The site on this ParE-like toxin domain-containing protein from Acidithiobacillus caldus poses a mixed chemical problem. Leucines and a valine form a greasy surface across a helix and nearby strands, beside a charged arginine and glutamate and an N-terminal loop. A binder has to cover the nonpolar area without stranding the polar groups.

Target sequence: MCILPHAALRKKAENALLGIIRDGQPYTAFSGKRMGYDRRIISVPIGRGWRLLLKEREDKSKVVLSLLSHESYNRARPR

Starting antibody Fv: VH: EVQLVESGGGLVQPGGSLRLSCAASGFDPNYNVAHWVRQAPGKGLEWVAATYVLFGHTTYADSVKGRFTISADTSKNTAYLQMNSLRAEDTAVYYCARSLGFFSLLIEYWGQGTLVTVSS VL: DIQMTQSPSSLSASVGDRVTITCRASQSIDDYLAWYQQKPGKAPKLLIYSASTLQSGVPSRFSGSRSGTDFTLTISSLQPEDFATYYCQQYDYGVTFGQGTKVEIK

Here is the predicted structure of the unmutated complex.
């Protein structure tokens, strides 16, 4: 299965990840939202079919958890 | 400066296996996409496989799916190609290559290649 | 899969000639097209990316252009060090190379 199958989508993911992790931009600038089940987890939409999940550490740095398809994201969500 | 050094090529019989390694330096071990690209003697370039190193997701050319496995070890800044069920048509120089970026497929850096010969 | 049809397969040219090599993509790839130069026994070297952006350190006699799904590499005045094989590569949907164009000295 090919993640982020075309370049425009990959560029969106690249910009979001660099912006948030490397450049310190707010995740809300990329339409990111904190998760209700765990406020340390931030979900960033990438196009219509993908979600980038980040975890905020105690020092406020963010690390990558996963990149999921919309279907995989919905299956993996806790209640 | 970016450096990519392939190793592990050699002569192998059809049906055999080889593991190629690509030791790298000069870029962030997580901020890249690793590729293998091959070139049969006297022929053109053929993309083989890629892995988004940070995420571990992999993609393969149809000609190698199910037989080859790309992987990366970020602690060693090294990419690998495990080649199983080798065929004569897999004979080629295998280049390790890198795209800089978490998700870029623009190949920017190439190793010098390692020869794999599959022959009875 | 996206097919990249490169033409010609080979050409002969003299130092100073204007050389044009084309690649056609089987479907839209936007500007996600790169050009590589490869000399015998050596790895390919990136010349142009995003269809028309020159890689750092590449001489300005190299240029790239796009018209729809047709892409062109131009060498405005061929130099002795430009005799090589050239490949296009799309990087929109996966990675696909053209079959290459060998540029030989006449």
């Amino acid at each position: 299965m090919c993640i982020l199958p075309h370049a425009a989508l990959r560029k969106k993911a690249e910009n979001a990840l660099l912006g948030i992790i490397r450049d310190g931009q707010p995740y809300t600038a990329f339409s990111g939202k904190r998760m209700g089940y765990d406020r340390r987890i931030i979900s960033v939409p990438i196009g219509r079919g993908w979600r980038l999940l980040l975890k905020e550490r105690e020092d406020k740095s963010k690390v990558v958890l996963s990149l999921l398809s919309h279907e995989s994201y919905n299956r993996a969500r806790p209640r | 400066e970016v450096q990519l050094v392939e190793s592990g090529g050699g002569l192998v019989q059809p049906g055999g296996s080889l593991r190629l390694s690509c030791a790298a330096s000069g870029f962030d071990p997580n901020y890249n996409v690793a590729h293998w690209v091959r070139q049969a003697p006297g022929k053109g370039l053929e993309w083989v496989a890629a892995t988004y190193v940070l995420f571990g997701h992999t993609t393969y050319a149809d000609s190698v799916k199910g037989r080859f496995t790309i992987s990366a070890d970020t602690s060693k800044n090294t990419a690998y190609l495990q080649m199983n069920s080798l065929r004569a048509e897999d004979t080629a120089v295998y280049y390790c290559a890198r795209s800089l970026g978490f998700f870029s497929l623009l190949i920017e850096y190439w190793g010098q290649g390692t020869l794999v010969t599959v022959s009875s | 899969d996206i097919q990249m049809t490169q033409s010609p397969s080979s050409l002969s040219a003299s130092v100073g000639d204007r050389v044009t090599i084309t690649c056609r993509a089987s479907q839209s790839i936007d500007d996600y097209l790169a050009w590589y130069q490869q000399k015998p026994g050596k790895a390919p070297k990136l010349l142009i990316y995003s269809a028309s952006t020159l890689q750092s350190g590449v001489p300005s006699r190299f240029s790239g252009s796009r018209s729809g799904t047709d892409f062109t590499l131009t060498i405005s005045s061929l130099q002795p060090e430009d005799f090589a094989t050239y490949y296009c590569q799309q990087y929109d949907y996966g990675v696909t190379f053209g079959q290459g164009t060998k540029v030989e000295i006449k």

All structures and outcomes here are computed, so experiments might tell a different story. Numbering is sequential along each chain, not by an antibody scheme. Binder residues carry VH or VL, and unprefixed residues are the target's.

At the start, VH F55 in CDR-H2 lies against the strands, VH F102 and VH F103 in CDR-H3 cover the helix, and CDR-L3 meets the junction of loop and helix.

The first design is VH F102Y + VL G94Y. VH F102 rests on E14, L17 and L18, with a backbone hydrogen bond to E14, while VL G94 in CDR-L3 grazes P5. The result is a predicted gain, and this becomes the current lead. VH Y102 keeps the same contacts and VL Y94 only brushes I3; elsewhere, VH H57 reaches C2 and VH Y52 leaves R10. These small changes do not explain the gain or show which edit supplies it.

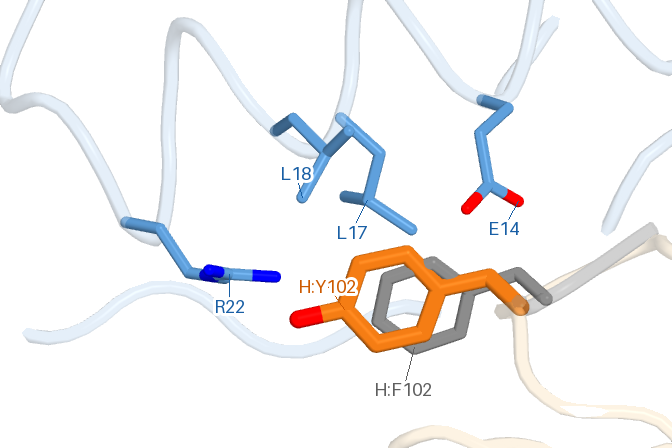
VH F102Y, with the old side chain gray, the new one orange, and target E14, L17, L18 and R22 blue. Each close-up shows one of several predicted models, with close polar atoms joined by dashes; a bond that most other predictions lack is treated as absent in the text.

The next design is VH L54W + VL D92W. VH L54 in CDR-H2 touches V64, and VL D92 in CDR-L3 hydrogen-bonds to H6, A7 and R10, partly through its backbone. The pair is far inferior by the score. The binder shifts, placing VH W54 on E14 and L17 and VL W92 by S66 and L68, while VH Y31 loses E14 and L18. One or both indoles are probably too bulky for the original fit.

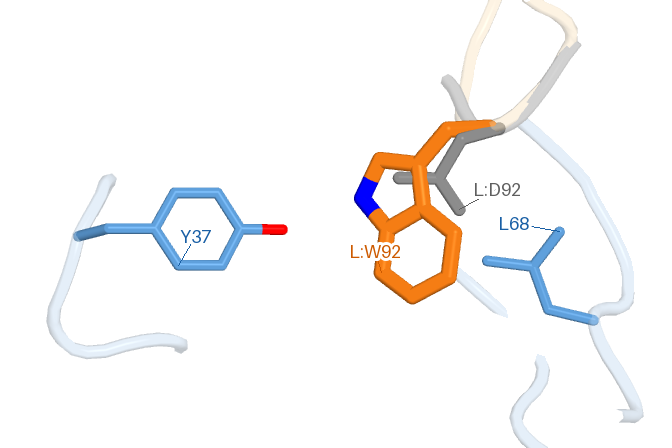
VL D92W near target Y37 and L68, with the old binder overlaid on the new pose.

VH L105N + VL D92N changes that same aspartate and a CDR-H3 leucine lying against R10. It is predicted to destabilize the complex greatly. VH N105 hardly reaches R10, and VL N92 keeps the bonds to A7 and R10 but loses H6. Leucine may usefully cover the arginine's hydrocarbon stem, and a negative charge may suit the start of the helix, but the two effects cannot be separated.

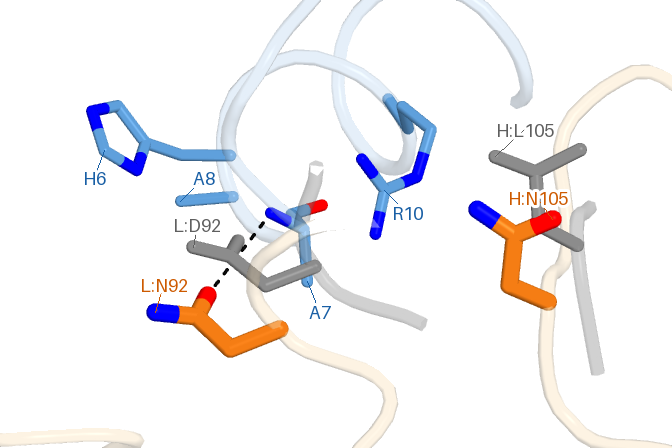
VL D92N and VH L105N beside target H6, A7, A8 and R10.

VL Y93W alters a CDR-L3 tyrosine that sits on I3, P5 and H6. This single edit brings a large predicted loss. The variant cannot be placed on the target with confidence, so there are no new contacts to interpret. Possibly the larger ring does not fit against the loop.

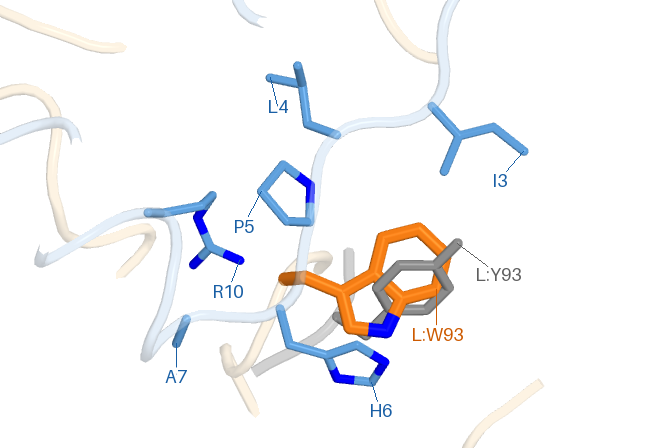
VL Y93W overlaid on the earlier pose, with target I3, L4, P5, H6, A7 and R10.

VH T58N + VL Y93S replaces that tyrosine along with a CDR-H2 threonine that skims M1. By the score, the design is far inferior. VH N58 has no consistent partner, and VL S93 makes only glancing contact with P5 and R10. Aromatic rings stack well on proline, so losing the ring is the likelier cause, though the VH edit may contribute.

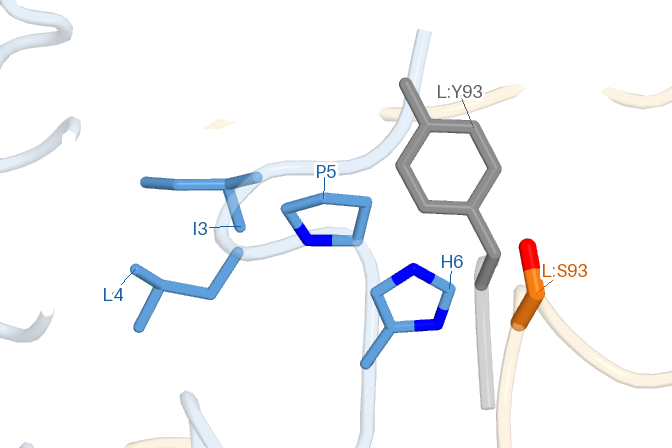
VL Y93S beside target I3, L4, P5 and H6.

VH T58I + VH F103Y pairs the same threonine with a central CDR-H3 position. VH F103 nestles among R10, A13, E14, L17 and L67, and its backbone bonds to R10 and E14. A large predicted loss follows. The binder adopts another pose, with VH Y103 grazing D38 and P78 and VH I58 lacking a steady contact. The original pocket plausibly offers no partner for a buried hydroxyl, although that edit is not isolated.

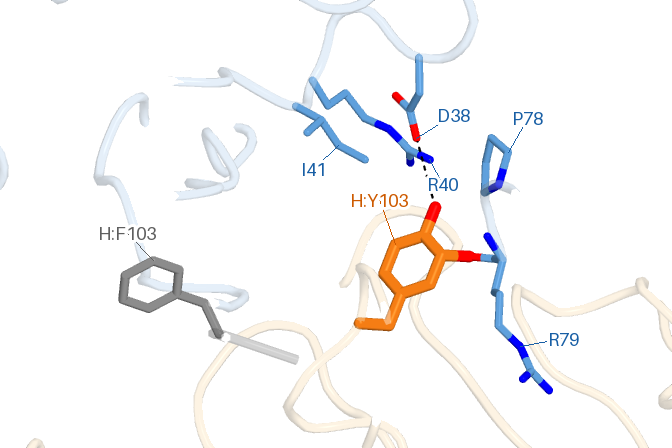
VH F103Y near target D38, R40, I41, P78 and R79, with the old binder overlaid on the new pose.

VH Y102R + VL Y93N exchanges two tyrosines, the first on E14, L17 and L18, the second on I3, P5 and H6. The edits are predicted to destabilize the complex severely. In a shifted pose, VH R102 touches only L17, VL N93 barely meets the loop, and E14 loses its bonds to VH 31, VH 102 and VH 103. No salt bridge to E14 appears, and the missing VL ring may again be part of the cost.

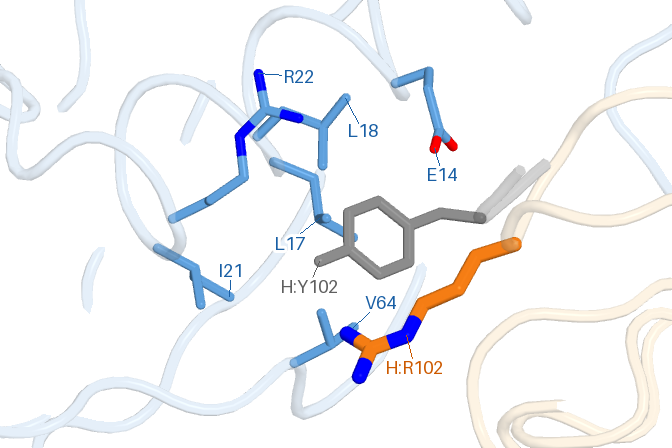
VH Y102R among target E14, L17, L18, I21, R22 and V64.

VH Y31H edits a CDR-H1 tyrosine that hydrogen-bonds to E14 and leans on L18. The design is superior by the score and becomes the current lead. VH H31 keeps the bond to E14 and gives up L18. A smaller polar ring may suit the edge of this carboxylate better, though the contacts alone do not account for the gain.

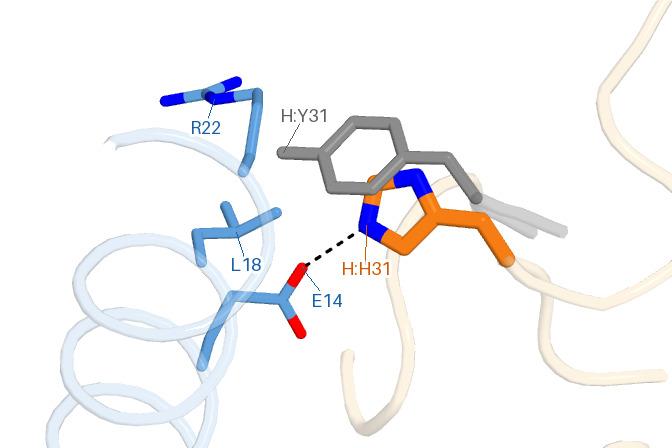
VH Y31H beside target E14, L18 and R22.

In VH F55Q + VL Y32F, the outgoing phenylalanine spans L17, L52, V64, S66 and L67, and the CDR-L1 tyrosine touches A7. The predicted loss is large. VH Q55 retains only V64, whereas VL F32 keeps A7 and adds K11. This points to the VH edit, since a flexible amide is a poor cover for a hydrophobic patch, but neither edit is tested alone.

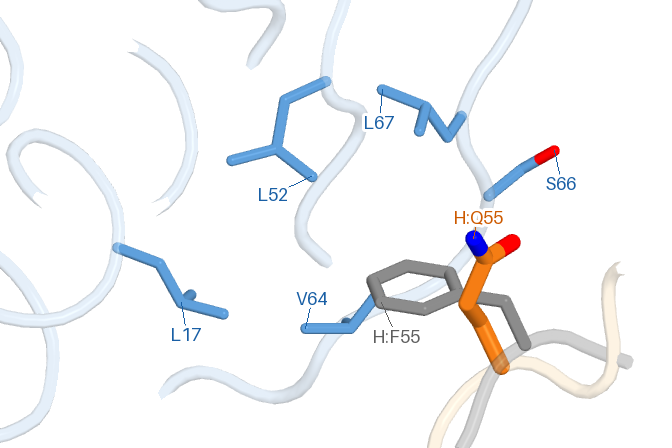
VH F55Q with target L17, L52, V64, S66 and L67.

VH Y102N replaces the ring lying over E14, L17 and L18. The design is about level by the score, and the current lead stays. VH N102 keeps the backbone bond to E14 and adds a side-chain bond, but leaves both leucines. VH H31 loses its bond to E14, while the VH T58 backbone gains one to I3. The exchanges appear to cancel, suggesting that a ring is optional here.

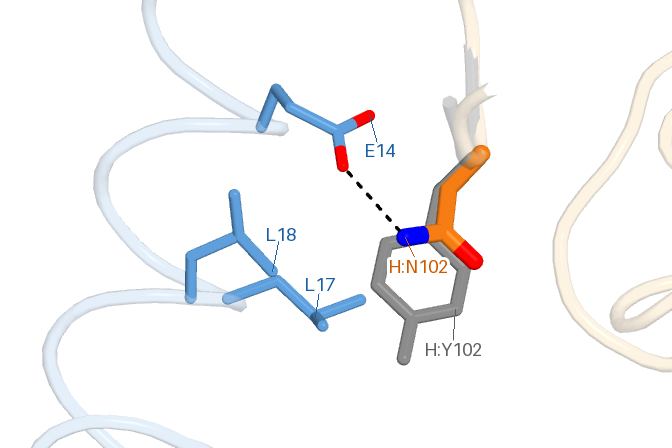
VH Y102N beside target E14, L17 and L18.

VH F103P + VL Y32W changes the phenylalanine now surrounded by L4, R10, A13, E14, L17 and L67, plus the tyrosine on A7. It proves far inferior by the score. The binder docks differently, with VH P103 on R79 and VL W32 on R40 and K55. Proline removes both the ring and the backbone NH, which could undo the fit at the helix; the bulkier VL residue may also interfere.

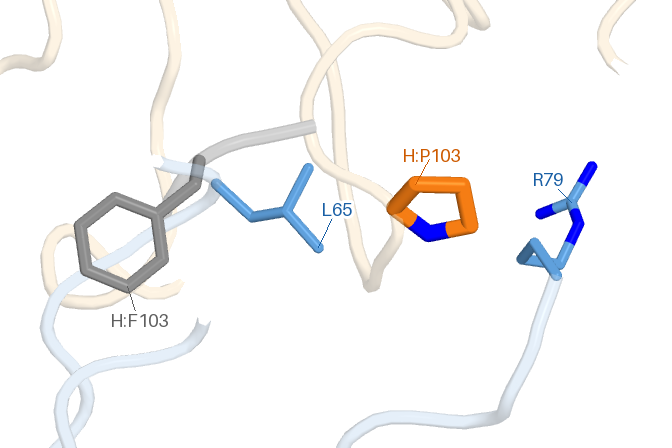
VH F103P near target L65 and R79, with the old binder overlaid on the new pose.

VH H57N + VH Y102F combines a CDR-H2 edit with a return to the starting phenylalanine. VH H57 touches M1, C2, I3 and L67 and bonds to the L67 backbone, while VH Y102 covers E14, L17 and L18. The pair is predicted to stabilize the complex, and both edits enter the current lead. VH N57 bonds to the backbones of both C2 and L67, VH F102 keeps the tyrosine's contacts, and VL Y94 reaches C2. An amide bridging loop and strand is a plausible explanation, but the credit belongs to the pair.

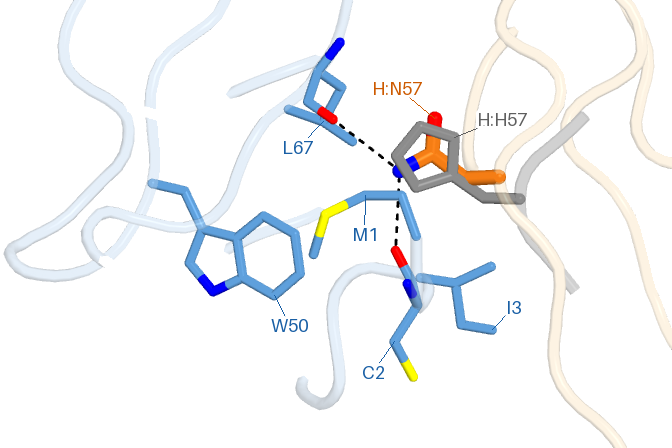
VH H57N among target M1, C2, I3, W50 and L67.

VH L105F + VL Y93F edits the leucine now against I3 and R10 and the tyrosine on P5 and H6. The outcome is a large predicted loss, and no reliable pose emerges. Crowding near R10 or removal of the tyrosine hydroxyl could be responsible, with no contacts to decide between them.

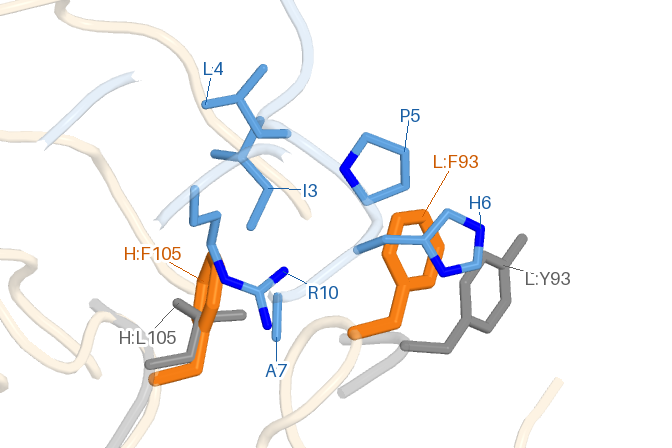
VL Y93F and VH L105F overlaid on the earlier pose, with target I3, L4, P5, H6, A7 and R10.

VH F103V changes only the ring seated between the helix, L4 and L67. It is predicted to destabilize the complex sharply, and the binder's placement becomes uncertain. Hydrophobicity alone seems insufficient: valine is probably too short to fill the space that phenylalanine occupies.

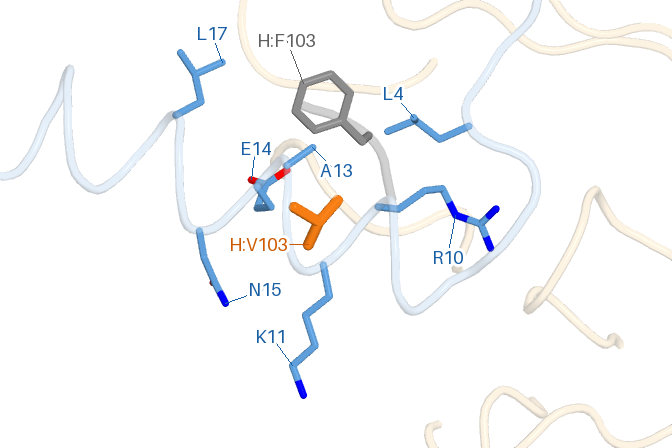
VH F103V overlaid on the earlier pose, with target L4, R10, A13, E14 and L17 among the residues drawn.

VH Y52W + VH T59V lies within CDR-H2. Both old residues touch I3, and VH Y52 also meets L67 and hydrogen-bonds to the L4 backbone. The design is far inferior by the score. VH W52 contacts I3, L4, R10 and L67 but lacks that bond, while VH V59 stays on I3. VH N57 loses L67, and VH T58 loses its backbone bond to M1. The indole may pry apart this polar network, although the valine could share the blame.

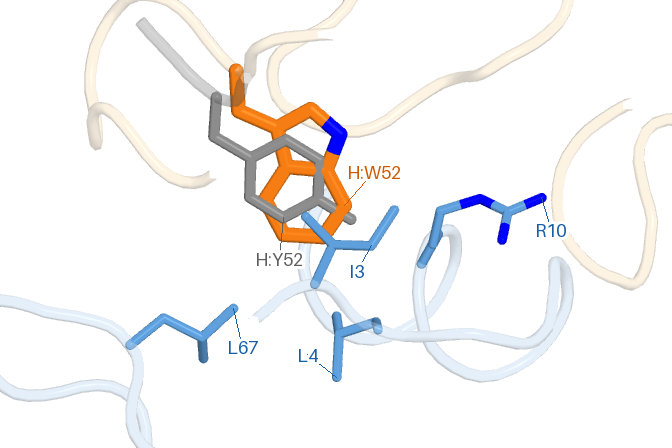
VH Y52W beside target I3, L4, R10 and L67.

The best design overall is VH Y31H + VH H57N + VL G94Y, with VH 102 back at phenylalanine. It is far superior to the start by the score, and its interface is predicted with confidence.

Final sequence: VH: EVQLVESGGGLVQPGGSLRLSCAASGFDPNHNVAHWVRQAPGKGLEWVAATYVLFGNTTYADSVKGRFTISADTSKNTAYLQMNSLRAEDTAVYYCARSLGFFSLLIEYWGQGTLVTVSS VL: DIQMTQSPSSLSASVGDRVTITCRASQSIDDYLAWYQQKPGKAPKLLIYSASTLQSGVPSRFSGSRSGTDFTLTISSLQPEDFATYYCQQYDYYVTFGQGTKVEIK

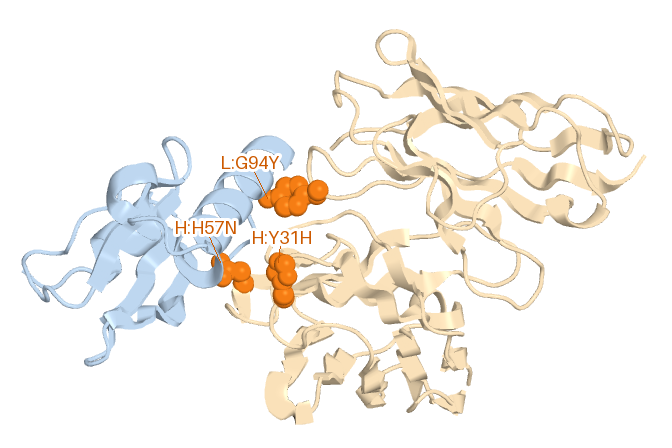
The final complex, with the target pale blue, the binder pale orange, and side chains that differ from the start as orange spheres.

The predictions favor a binder built around three closely fitted rings: phenylalanine at VH 103 between the helix and L67, phenylalanine at VH 55 on the hydrophobic strands, and tyrosine at VL 93 against P5 and H6. Single edits support VH 103 and VL 93, while the case for VH 55 rests on a paired edit.

Around these, they favor polar side chains that meet the target's hydrogen-bonding groups: histidine at VH 31 for E14, asparagine at VH 57 for the C2 and L67 backbones, tyrosine at VH 52 for the L4 backbone, and aspartate at VL 92 at the start of the helix. Leucine stays at VH 105 against R10, and tyrosine at VL 94 lies along the loop, though its own contribution is unresolved. VH 102 looks more permissive, with phenylalanine, tyrosine and asparagine all preserving the backbone bond to E14.

The predictions argue against shrinking, enlarging or adding polarity to the three rings, and against bulk added simply for more contact, since every design that introduces a tryptophan shows a large predicted loss.